# A nanobody against the methionine loop of an EfeO-type cupredoxin-like domain

## The site and the starting design

The most distinctive residue of this site was a methionine, the second of an adjacent pair in a loop that ran on into two glycines. It belonged to the target, an EfeO-type cupredoxin-like domain-containing protein from Nitrospirota; the binder was a nanobody of 117 residues. Structures and the effects of edits alike were computed, not measured, so whether any design really binds is unknown.

Target sequence: MRRSLMALTGLLLMTGCAGLPQTSRTAIIHEVKFEANLAPADLTVHVGDEIRWVNHRTLPVLIDIPGLNADMLSCDRGFTGMMGGVTELKELEPSKSASLCFSKPIVISYNARMKSADPGGMKIEPGTIRVVGSAQ

Starting nanobody sequence: QVQLQESGGGLVEAGGSLRLSCLGSGLISSLYQVGWFRQAPGKEREFVASIITSNDRTNYADSVKGRFTISRDNAKNTVYLQMSSLKPEDTAVYYCAGLSRLLKAVWGQGTQVTVSS

Structure prediction before any mutation:
Amino acid sequence: MRRSLMALTGLLLMTGCAGLPQTSRTAIIHEVKFEANLAPADLTVHVGDEIRWVNHRTLPVLIDIPGLNADMLSCDRGFTGMMGGVTELKELEPSKSASLCFSKPIVISYNARMKSADPGGMKIEPGTIRVVGSAQ
Amino acid sequence: QVQLQESGGGLVEAGGSLRLSCLGSGLISSLYQVGWFRQAPGKEREFVASIITSNDRTNYADSVKGRFTISRDNAKNTVYLQMSSLKPEDTAVYYCAGLSRLLKAVWGQGTQVTVSS
């Protein structure tokens, strides 16, 4: 395991000591897994939460999110392509992950195109992310 | 199979302007994204600018923001790179590239841009 994973544990404690702004919701990480199937296929999250897709299959998965653009996001990890900017298409290699955080309420429909070991085989499963707001 | 051919390269003085064209042998609108890359001698190829064909959203490398503009003319099946305020460090072979919706790349043969001081 590479050391790049160890940097995160020390930062969780420093936010409690400094008289921070009084009302905020702690964002959480929601995993969406590619195994035999896409799971969960329908996911509800709050604005600012992280959706993290993780490829547990042995072959690549193409995540296709029509209409995705940077204006809807507060974070992106792995959705910036070779040609810069947030892209609608992400090919996720085995054991890798990619993440998005949405900055506003929205319902996102997407397709997971999961490559098959069979020649020419491709399994397509739809997914839905429902982003709900904390106010309004 | 879309093929891409660049044109418009040449020699230009620093501070000058040049417009590159990328013509598709098939419909450029069938590609998900089209962009420009450049490679100077002895350096790695680097991203310059891109445009998404469905909505014309653009992206630029920091080194060219404010000086270069990517655009598309669907009727002419052509993507353009308008280069202004050129600097000697912009000297490179410029490549047009396209990405399919399966994220497979196609590349043009390149066009030389040389910026003299």
């Amino acid at each position: 395991m590479r050391r790049s994973l160890m940097a995160l544990t020390g930062l969780l404690l420093m936010t409690g000591c400094a008289g921070l702004p009084q009302t905020s919701r702690t964002a959480i990480i929601h995993e969406v897994k590619f195994e035999a199937n896409l799971a969960p296929a329908d996911l509800t999250v709050h604005v600012g939460d992280e959706i993290r897709w993780v490829n547990h299959r042995t072959l690549p998965v193409l995540i296709d999110i029509p209409g995705l653009n940077a204006d809807m996001l507060s974070c992106d990890r792995g959705f910036t392509g070779m040609m810069g900017g947030v892209t609608e298409l992400k090919e996720l290699e085995p054991s890798k992950s990619a993440s998005l955080c949405f900055s506003k309420p929205i319902v996102i429909s997407y397709n997971a195109r999961m490559k098959s070991a069979d020649p020419g085989g491709m399994k397509i499963e739809p997914g839905t992310i429902r982003v709900v707001g904390s106010a309004q | 199979q879309v093929q891409l051919q660049e044109s418009g390269g040449g020699l230009v003085e620093a501070g000058g302007s040049l417009r590159l064209s990328c013509l598709g042998s098939g419909l450029i609108s069938s590609l998900y994204q089209v962009g420009w890359f450049r490679q100077a001698p002895g350096k790695e190829r680097e991203f310059v600018a891109s445009i998404i064909t469905s909505n014309d959203r653009t992206n630029y490398a920091d080194s060219v923001k404010g000086r270069f503009t990517i655009s598309r003319d669907n009727a002419k099946n052509t993507v353009y790179l308008q280069m202004s305020s050129l600097k000697p460090e912009d000297t490179a072979v410029y490549y047009c590239a396209g990405l399919s919706r399966l994220l497979k790349a196609v590349w043009g043969q390149g066009t030389q841009v040389t910026v003299s001081s």

Residues are numbered sequentially along each chain, not by an antibody scheme. The methionine pair was Met82 and Met83 of the target. In the starting model, the binder's Gln33, Phe37, Phe47 and Ser50 all lay against Met83, and the side chain of Ser50 also hydrogen-bonded to its backbone. Phe37 and Trp107 covered Met82, while Asn59 hydrogen-bonded to the backbone of target Gly84 and rested on it.

Two charged flanks framed this center. On one, binder Arg57 formed a salt bridge with target Asp71 and lay along Asn69. On the other, Arg101 paired with target Asp64 and Glu88, Tyr32 hydrogen-bonded to the backbone of Glu88 and covered Leu89, and Leu103 sat among Leu62, Leu89, Lys90 and Glu91.

## CDR loops around Met83

The first step combined two edits, Thr53Val in CDR2 and Ser100Asp in CDR3. The calculation was indifferent to the pair, and the starting design remained the current lead. Thr53 had no steady contact with the target, nor did Val53. Ser100 had only grazed target Leu89, and Asp100 lost even that; a negative charge probably had little to gain beside a nonpolar leucine.

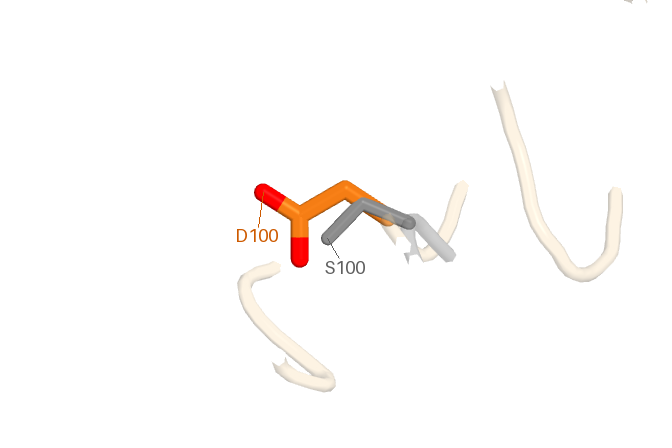
Ser100Asp in close-up, with the old side chain gray, the new one orange and blue reserved for target residues, none of which is close enough to be drawn. The close-ups each come from a single predicted structure, whose polar contacts are dashed; a bond that most other predictions lack is treated as absent in the text.

The next step made one edit in CDR1, Gly35Leu. It was strongly disfavored by the calculation, and the lead did not change. Gly35 had just touched target Met83. With leucine there, the model no longer settled on a reliable placement of the binder, perhaps because the larger side chain needed space that the close approach to Met83 did not offer.

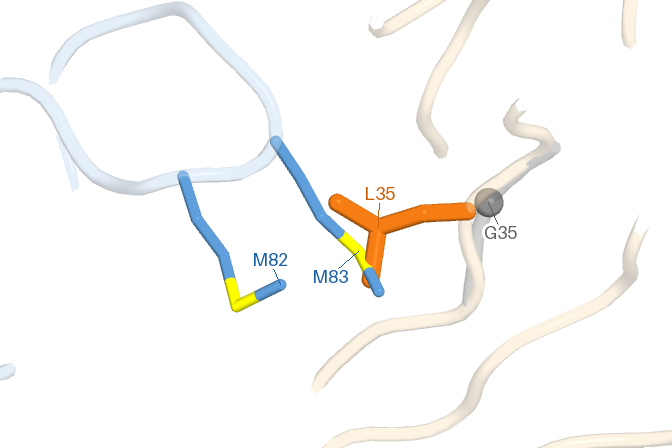
Gly35Leu laid onto the earlier design's pose, with target Met82 and Met83.

Gln33Trp, also in CDR1, was then tried on the same lead. Predicted affinity fell steeply, so glutamine was kept. Gln33 had lain against target Met83, a surface that an aromatic ring might be expected to suit. No dependable pose emerged for Trp33, however, and the likeliest reason is its size.

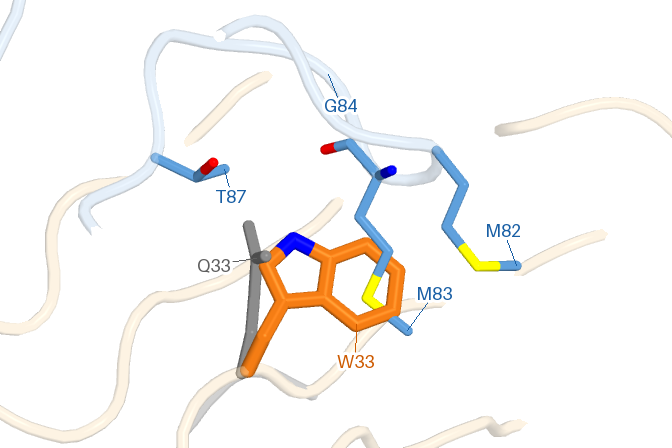
Gln33Trp laid onto the earlier design's pose, with target Met82, Met83, Gly84 and Thr87.

## The glycine turn and the Glu88 edge

At the far end of CDR2, the edit was Asn59Phe. It left predicted binding essentially unchanged and was not carried forward. Asn59 had hydrogen-bonded to the backbone of target Gly84 and rested on that residue; Phe59 gave up the bond but spread over both Gly84 and Gly85. Nearby, Arg57 exchanged its salt bridge with Asp71 for a hydrogen bond to the backbone of Leu68. The added nonpolar contact may have roughly paid for the lost polar ones.

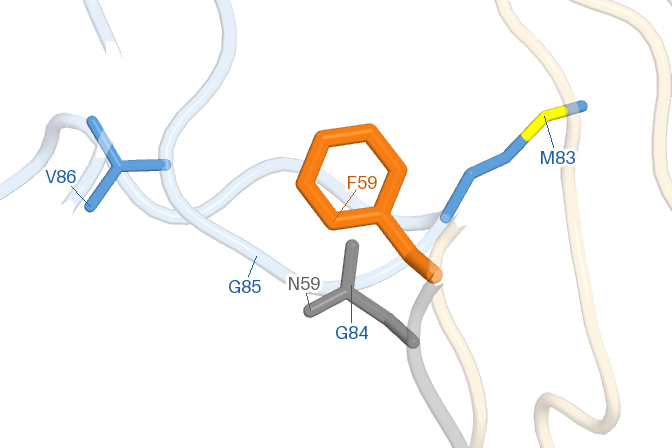
Asn59Phe in close-up, with target Met83, Gly84, Gly85 and Val86.

Tyr32Asn and Asn59Gly came together in the following step. The pair was predicted to weaken binding greatly, and the lead stood. Tyr32 had both hydrogen-bonded to the backbone of target Glu88 and covered Leu89, while Asn59 had held Gly84. Both replacements were smaller, which probably left less surface to hold the two chains together. The model gave no trustworthy arrangement, and the two edits cannot be judged separately.

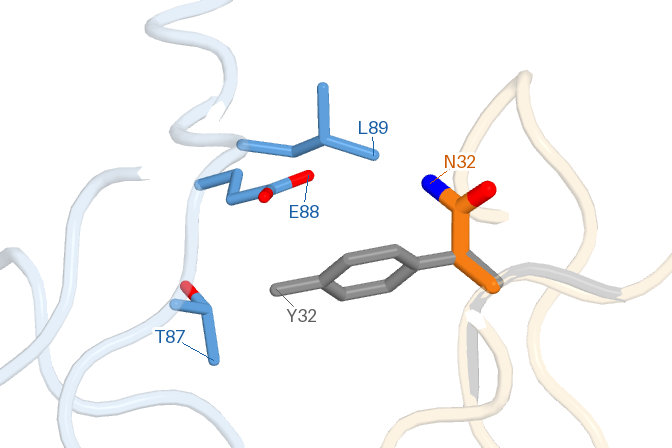
Tyr32Asn laid onto the earlier design's pose, with target Thr87, Glu88 and Leu89.

Another step paired Ser50Asp with Asn59Arg, both in CDR2. The calculation disfavored the combination heavily, and neither edit was kept. Ser50 and Asn59 were small, neutral residues that had bonded to the backbones of target Met83 and Gly84. Putting a charge at each position probably suited this largely uncharged stretch poorly, though the binding pose was lost and the blame cannot be divided.

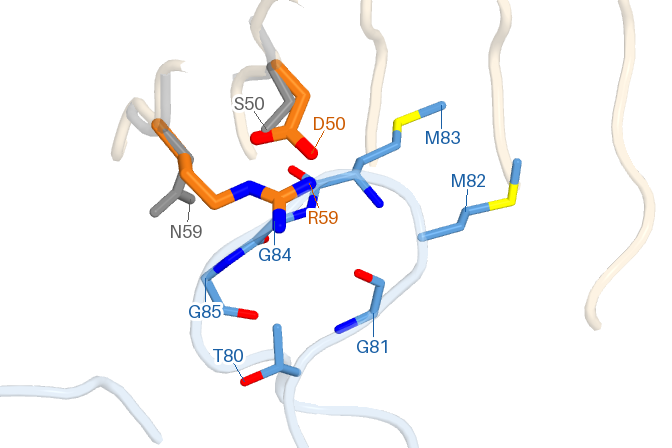
Ser50Asp and Asn59Arg laid onto the earlier design's pose, with target Thr80, Gly81, Met82, Met83, Gly84 and Gly85.

Tyr32Met and Ser50Tyr were the next pair. Predicted affinity dropped by a large margin, and the current lead was retained. Methionine could still offer nonpolar surface to target Leu89, but it lacked the hydroxyl of Tyr32, which had hydrogen-bonded to the backbone of Glu88. At the other position, a bulky tyrosine replaced the small Ser50 against Met83. Either change might account for the unreliable pose.

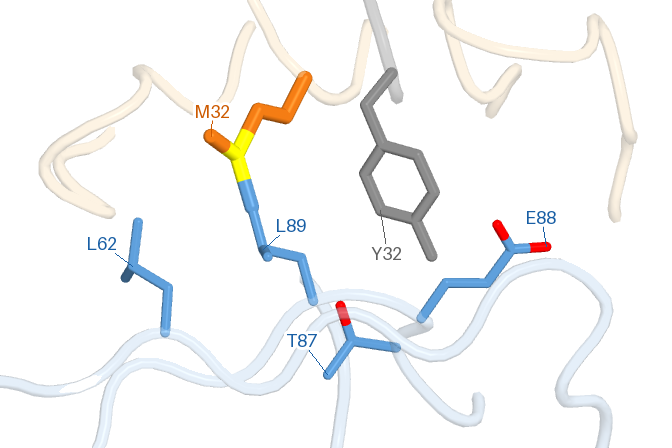
Tyr32Met in close-up, with target Leu62, Thr87, Glu88 and Leu89.

## CDR2 and the Asn69–Asp71 flank

Thr53Val returned in this step, now without a partner. It was favored by the calculation and became the new current lead. Neither threonine nor valine had a steady contact with the target, so the gain has no direct explanation at the interface; the one recorded change was a new hydrogen bond from binder Arg57 to target Asn69. Because the same edit had brought no gain alongside Ser100Asp, the aspartate probably carried a predicted cost.

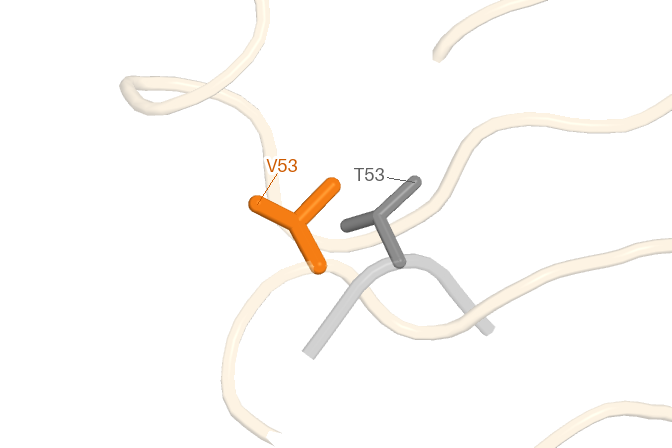
Thr53Val in close-up, with no target residue close enough to be drawn.

On this lead, Asn59 was edited again, to tryptophan: Asn59Trp. The change was predicted to weaken binding severely, and Asn59 stayed. In the new lead it had rested on target Gly84 without the earlier hydrogen bond. Trp59 reached Gly84 and Gly85, just as Phe59 had, and Tyr32 gained contact with Thr87, but Arg57 lost its bond to Asn69 and Arg101 its contact with Leu89. Tryptophan's extra size may have disturbed these flanks, although the contacts alone hardly explain so large a fall.

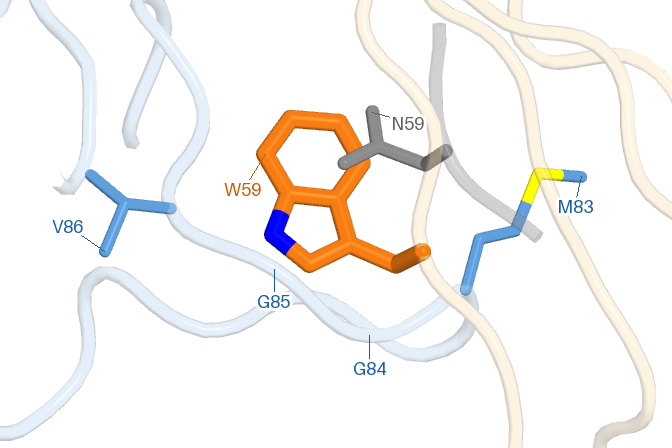
Asn59Trp in close-up, with target Met83, Gly84, Gly85 and Val86.

Arg57His and Ser100Gly were then made together. Predicted affinity fell far below that of the lead, which was kept. Arg57 had paired with target Asp71 and hydrogen-bonded to Asn69; His57 merely brushed Asn69. Arg101 also lost its salt bridge with Glu88, while new contacts from Asn55 to Glu88 and from Asn59 to Gly85 did not compensate. Histidine's shorter side chain and weaker positive charge offer a plausible reason, but Ser100Gly was not isolated.

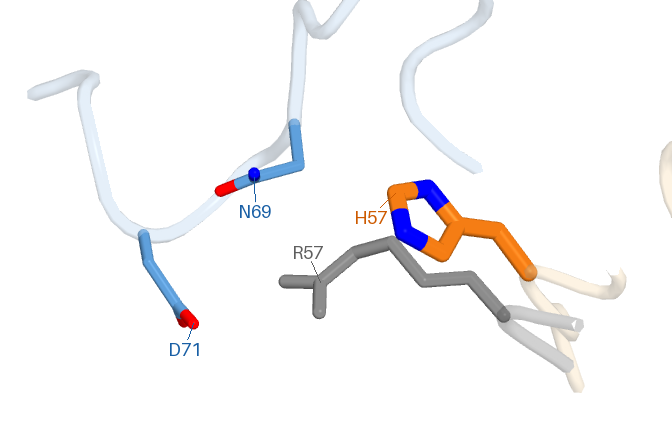
Arg57His in close-up, with target Asn69 and Asp71.

## The center and the CDR3 side

The following step joined Gly35Leu to Ser50Ile. The calculation came out strongly against the pair, and the lead was unchanged. Both positions faced target Met83, where Ser50 also hydrogen-bonded to the backbone. Isoleucine could not make that bond, and Gly35Leu had already fared badly alone. Again the model proposed no placement firm enough to interpret.

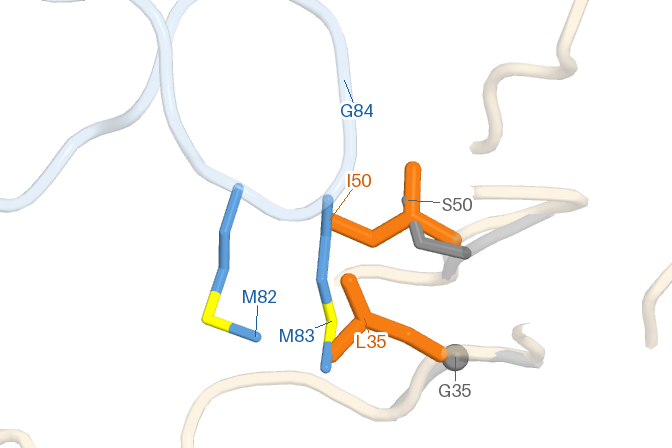
Gly35Leu and Ser50Ile laid onto the earlier design's pose, with target Met82, Met83 and Gly84.

Tyr32Ser and Arg101His changed two residues on the acidic side. Together they were predicted to weaken binding markedly, and both original residues were retained. Tyr32 had covered target Glu88 and Leu89, and Arg101 had paired with Asp64 and Glu88. Serine offers much less surface and histidine a weaker positive charge, which together may explain the lost pose; their separate effects remain unknown.

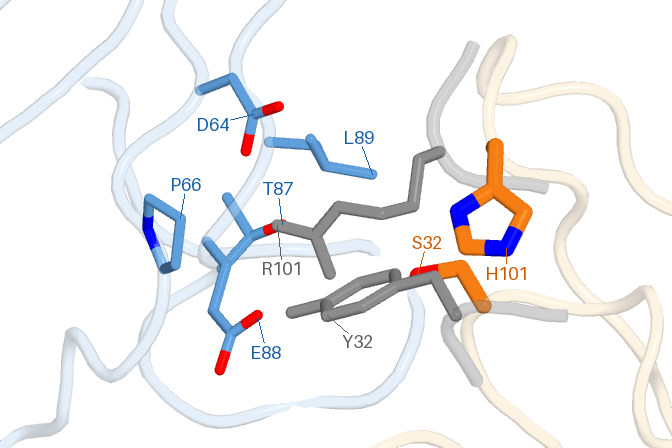
Tyr32Ser and Arg101His in close-up, with target Asp64, Pro66, Thr87, Glu88 and Leu89.

Asn59Val was next combined with Leu99Phe in CDR3. This pair, too, was heavily disfavored, leaving the lead as it was. Asn59 had rested on target Gly84, and Leu99 had made a light contact with Met83. The larger phenylalanine may have crowded that contact, but no clear pose was available to test the idea, and valine might equally have been responsible.

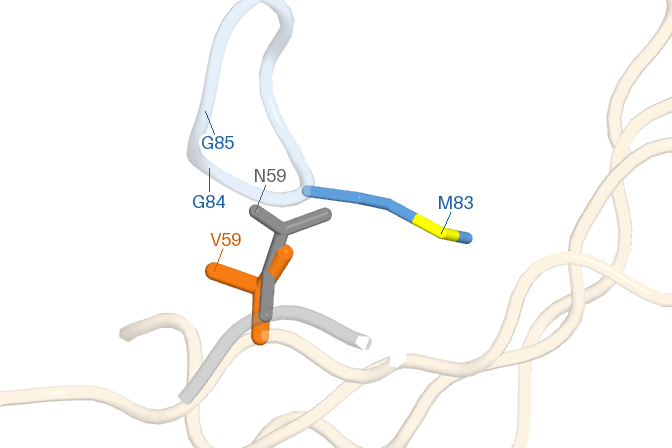
Asn59Val in close-up, with target Met83, Gly84 and Gly85.

Gly35Ser tested a much smaller side chain than leucine at the same CDR1 position. Predicted affinity still fell sharply, and glycine remained. Serine is small and polar, leucine larger and nonpolar, yet neither yielded a believable complex. This suggests that the position beside target Met83 tolerated little beyond glycine itself.

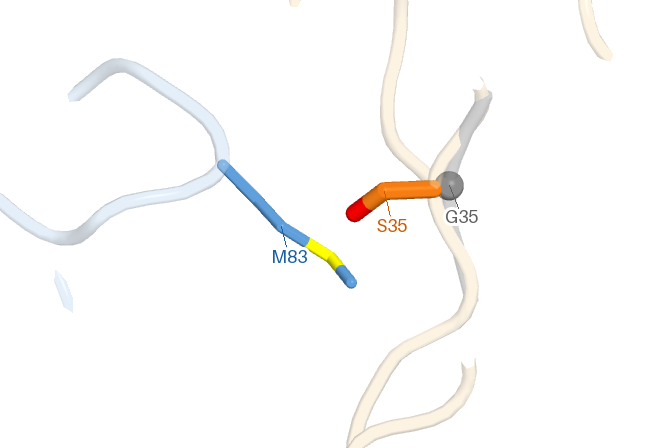
Gly35Ser laid onto the earlier design's pose, with target Met83.

Ser100Leu, a lone edit in CDR3, followed. It was predicted to weaken binding substantially and was set aside. Ser100 had only skimmed target Leu89, and Leu100 made no steady contact at all, while Arg57 lost its hydrogen bond to Asn69. A larger nonpolar side chain that found no partner probably brought little benefit, but these small changes do not account for the size of the fall.

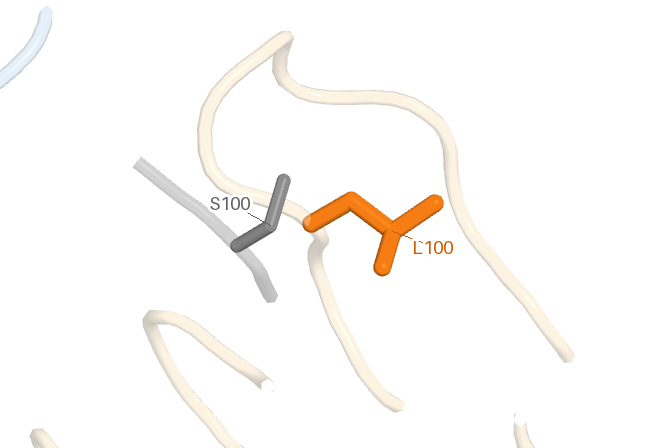
Ser100Leu in close-up, with no target residue close enough to be drawn.

## The methionine surface and the end of CDR3

Ile52Val in CDR2 was paired with Ala105Met in CDR3. The combination was predicted to strengthen binding, and both edits entered the current lead. Val52 kept the same faint contact with target Glu88 that Ile52 had made. Ala105 had touched nothing, whereas Met105 lay against Met82 and Met83, adding nonpolar surface that probably suited them. Phe37 and Trp107 lost their contacts with Met82, and Arg57 its bond to Asn69, so the gain came at some expense. The pair was not separated.

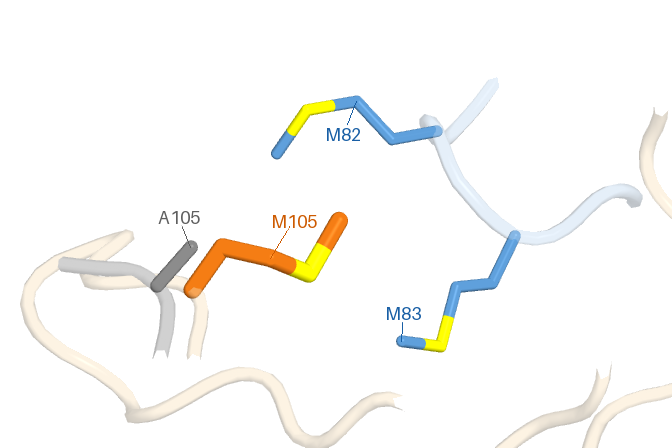
Ala105Met in close-up, with target Met82 and Met83.

Ser50Ala was then tried alone. The calculation disfavored it, though less severely than many earlier edits, and Ser50 was kept. Ala50 still lay against target Met83 but lost the hydrogen bond to its backbone. Arg57 regained its bond to Asn69, and Asn59 exchanged its contact with Gly84 for a hydrogen bond to that residue's backbone. The missing serine hydroxyl is the simplest reason for the fall.

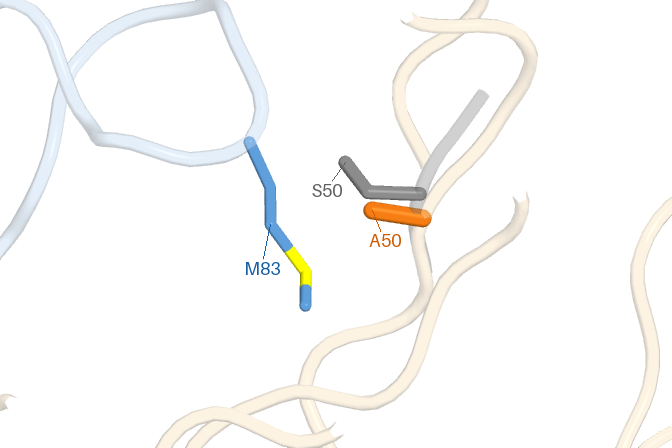
Ser50Ala in close-up, with target Met83.

Ala97Val and Leu102Asn were made together in CDR3. Predicted affinity rose, and the pair was carried into the lead. Ala97 had barely met target Met83; the larger Val97 rested on it properly. Leu102 had no steady contact, whereas Asn102 hydrogen-bonded to Arg113, which the backbone of Arg101 now also reached. Met105 gave up Met83 but kept Met82. Added nonpolar and polar contacts both fit the gain, and their shares cannot be assigned.

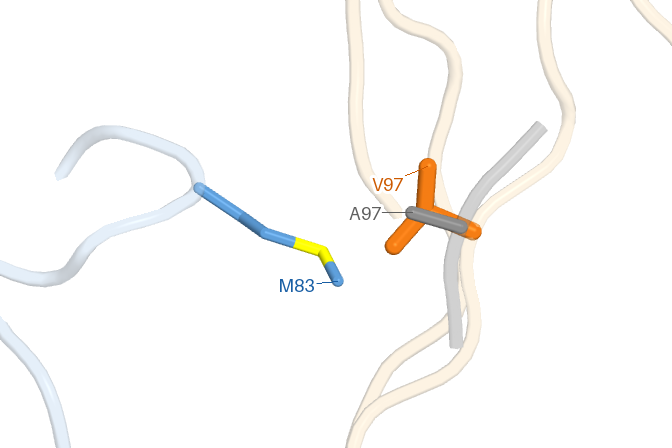
Ala97Val in close-up, with target Met83.

## The resulting design

The best design overall was this last lead, which carried Ile52Val, Thr53Val, Ala97Val, Leu102Asn and Ala105Met. Its predicted binding was much stronger than that of the starting nanobody, and its modelled interface was well defined.

Final nanobody sequence: QVQLQESGGGLVEAGGSLRLSCLGSGLISSLYQVGWFRQAPGKEREFVASIVVSNDRTNYADSVKGRFTISRDNAKNTVYLQMSSLKPEDTAVYYCVGLSRNLKMVWGQGTQVTVSS

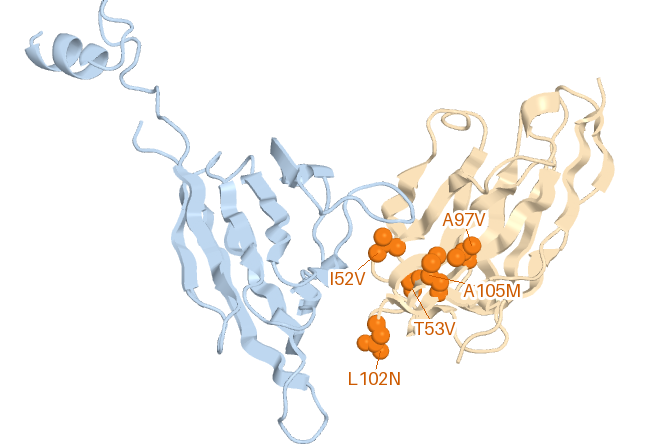
The whole final complex, with the target pale blue, the binder pale orange and the side chains that differ from the start shown as orange spheres.

## What this target wants from a binder

The predictions favored a nonpolar, closely fitted center over target Met82 and Met83. Phe37, Phe47, Val97, Leu99 and Met105 supplied it in the final model, although the gains that came with Val97 and Met105 were shared with other edits. Position 35 favored glycine, since both serine and leucine failed there alone, and position 33 favored glutamine over tryptophan. Position 50 called for a small side chain able to hydrogen-bond to the backbone of Met83: alanine alone was worse, while aspartate, tyrosine and isoleucine failed only in company.

Over Gly84, asparagine at position 59 served well. Phenylalanine was equally acceptable in the starting design, but tryptophan was strongly disfavored in the later lead. At the flanks, the models favored positive charge facing target acids, with Arg57 toward Asp71 and Arg101 toward Asp64 and Glu88, and they kept Tyr32 over Glu88 and Leu89. The evidence at these three positions came only from paired edits, so it is suggestive. Asn102 offered a polar partner for Arg113, again without being isolated.

What the predictions advised against was added bulk close to Met83 at positions 33 and 35, and leucine at position 100. They also favored valine at position 53, a reminder that a residue without target contacts can still matter, even when the model does not show why.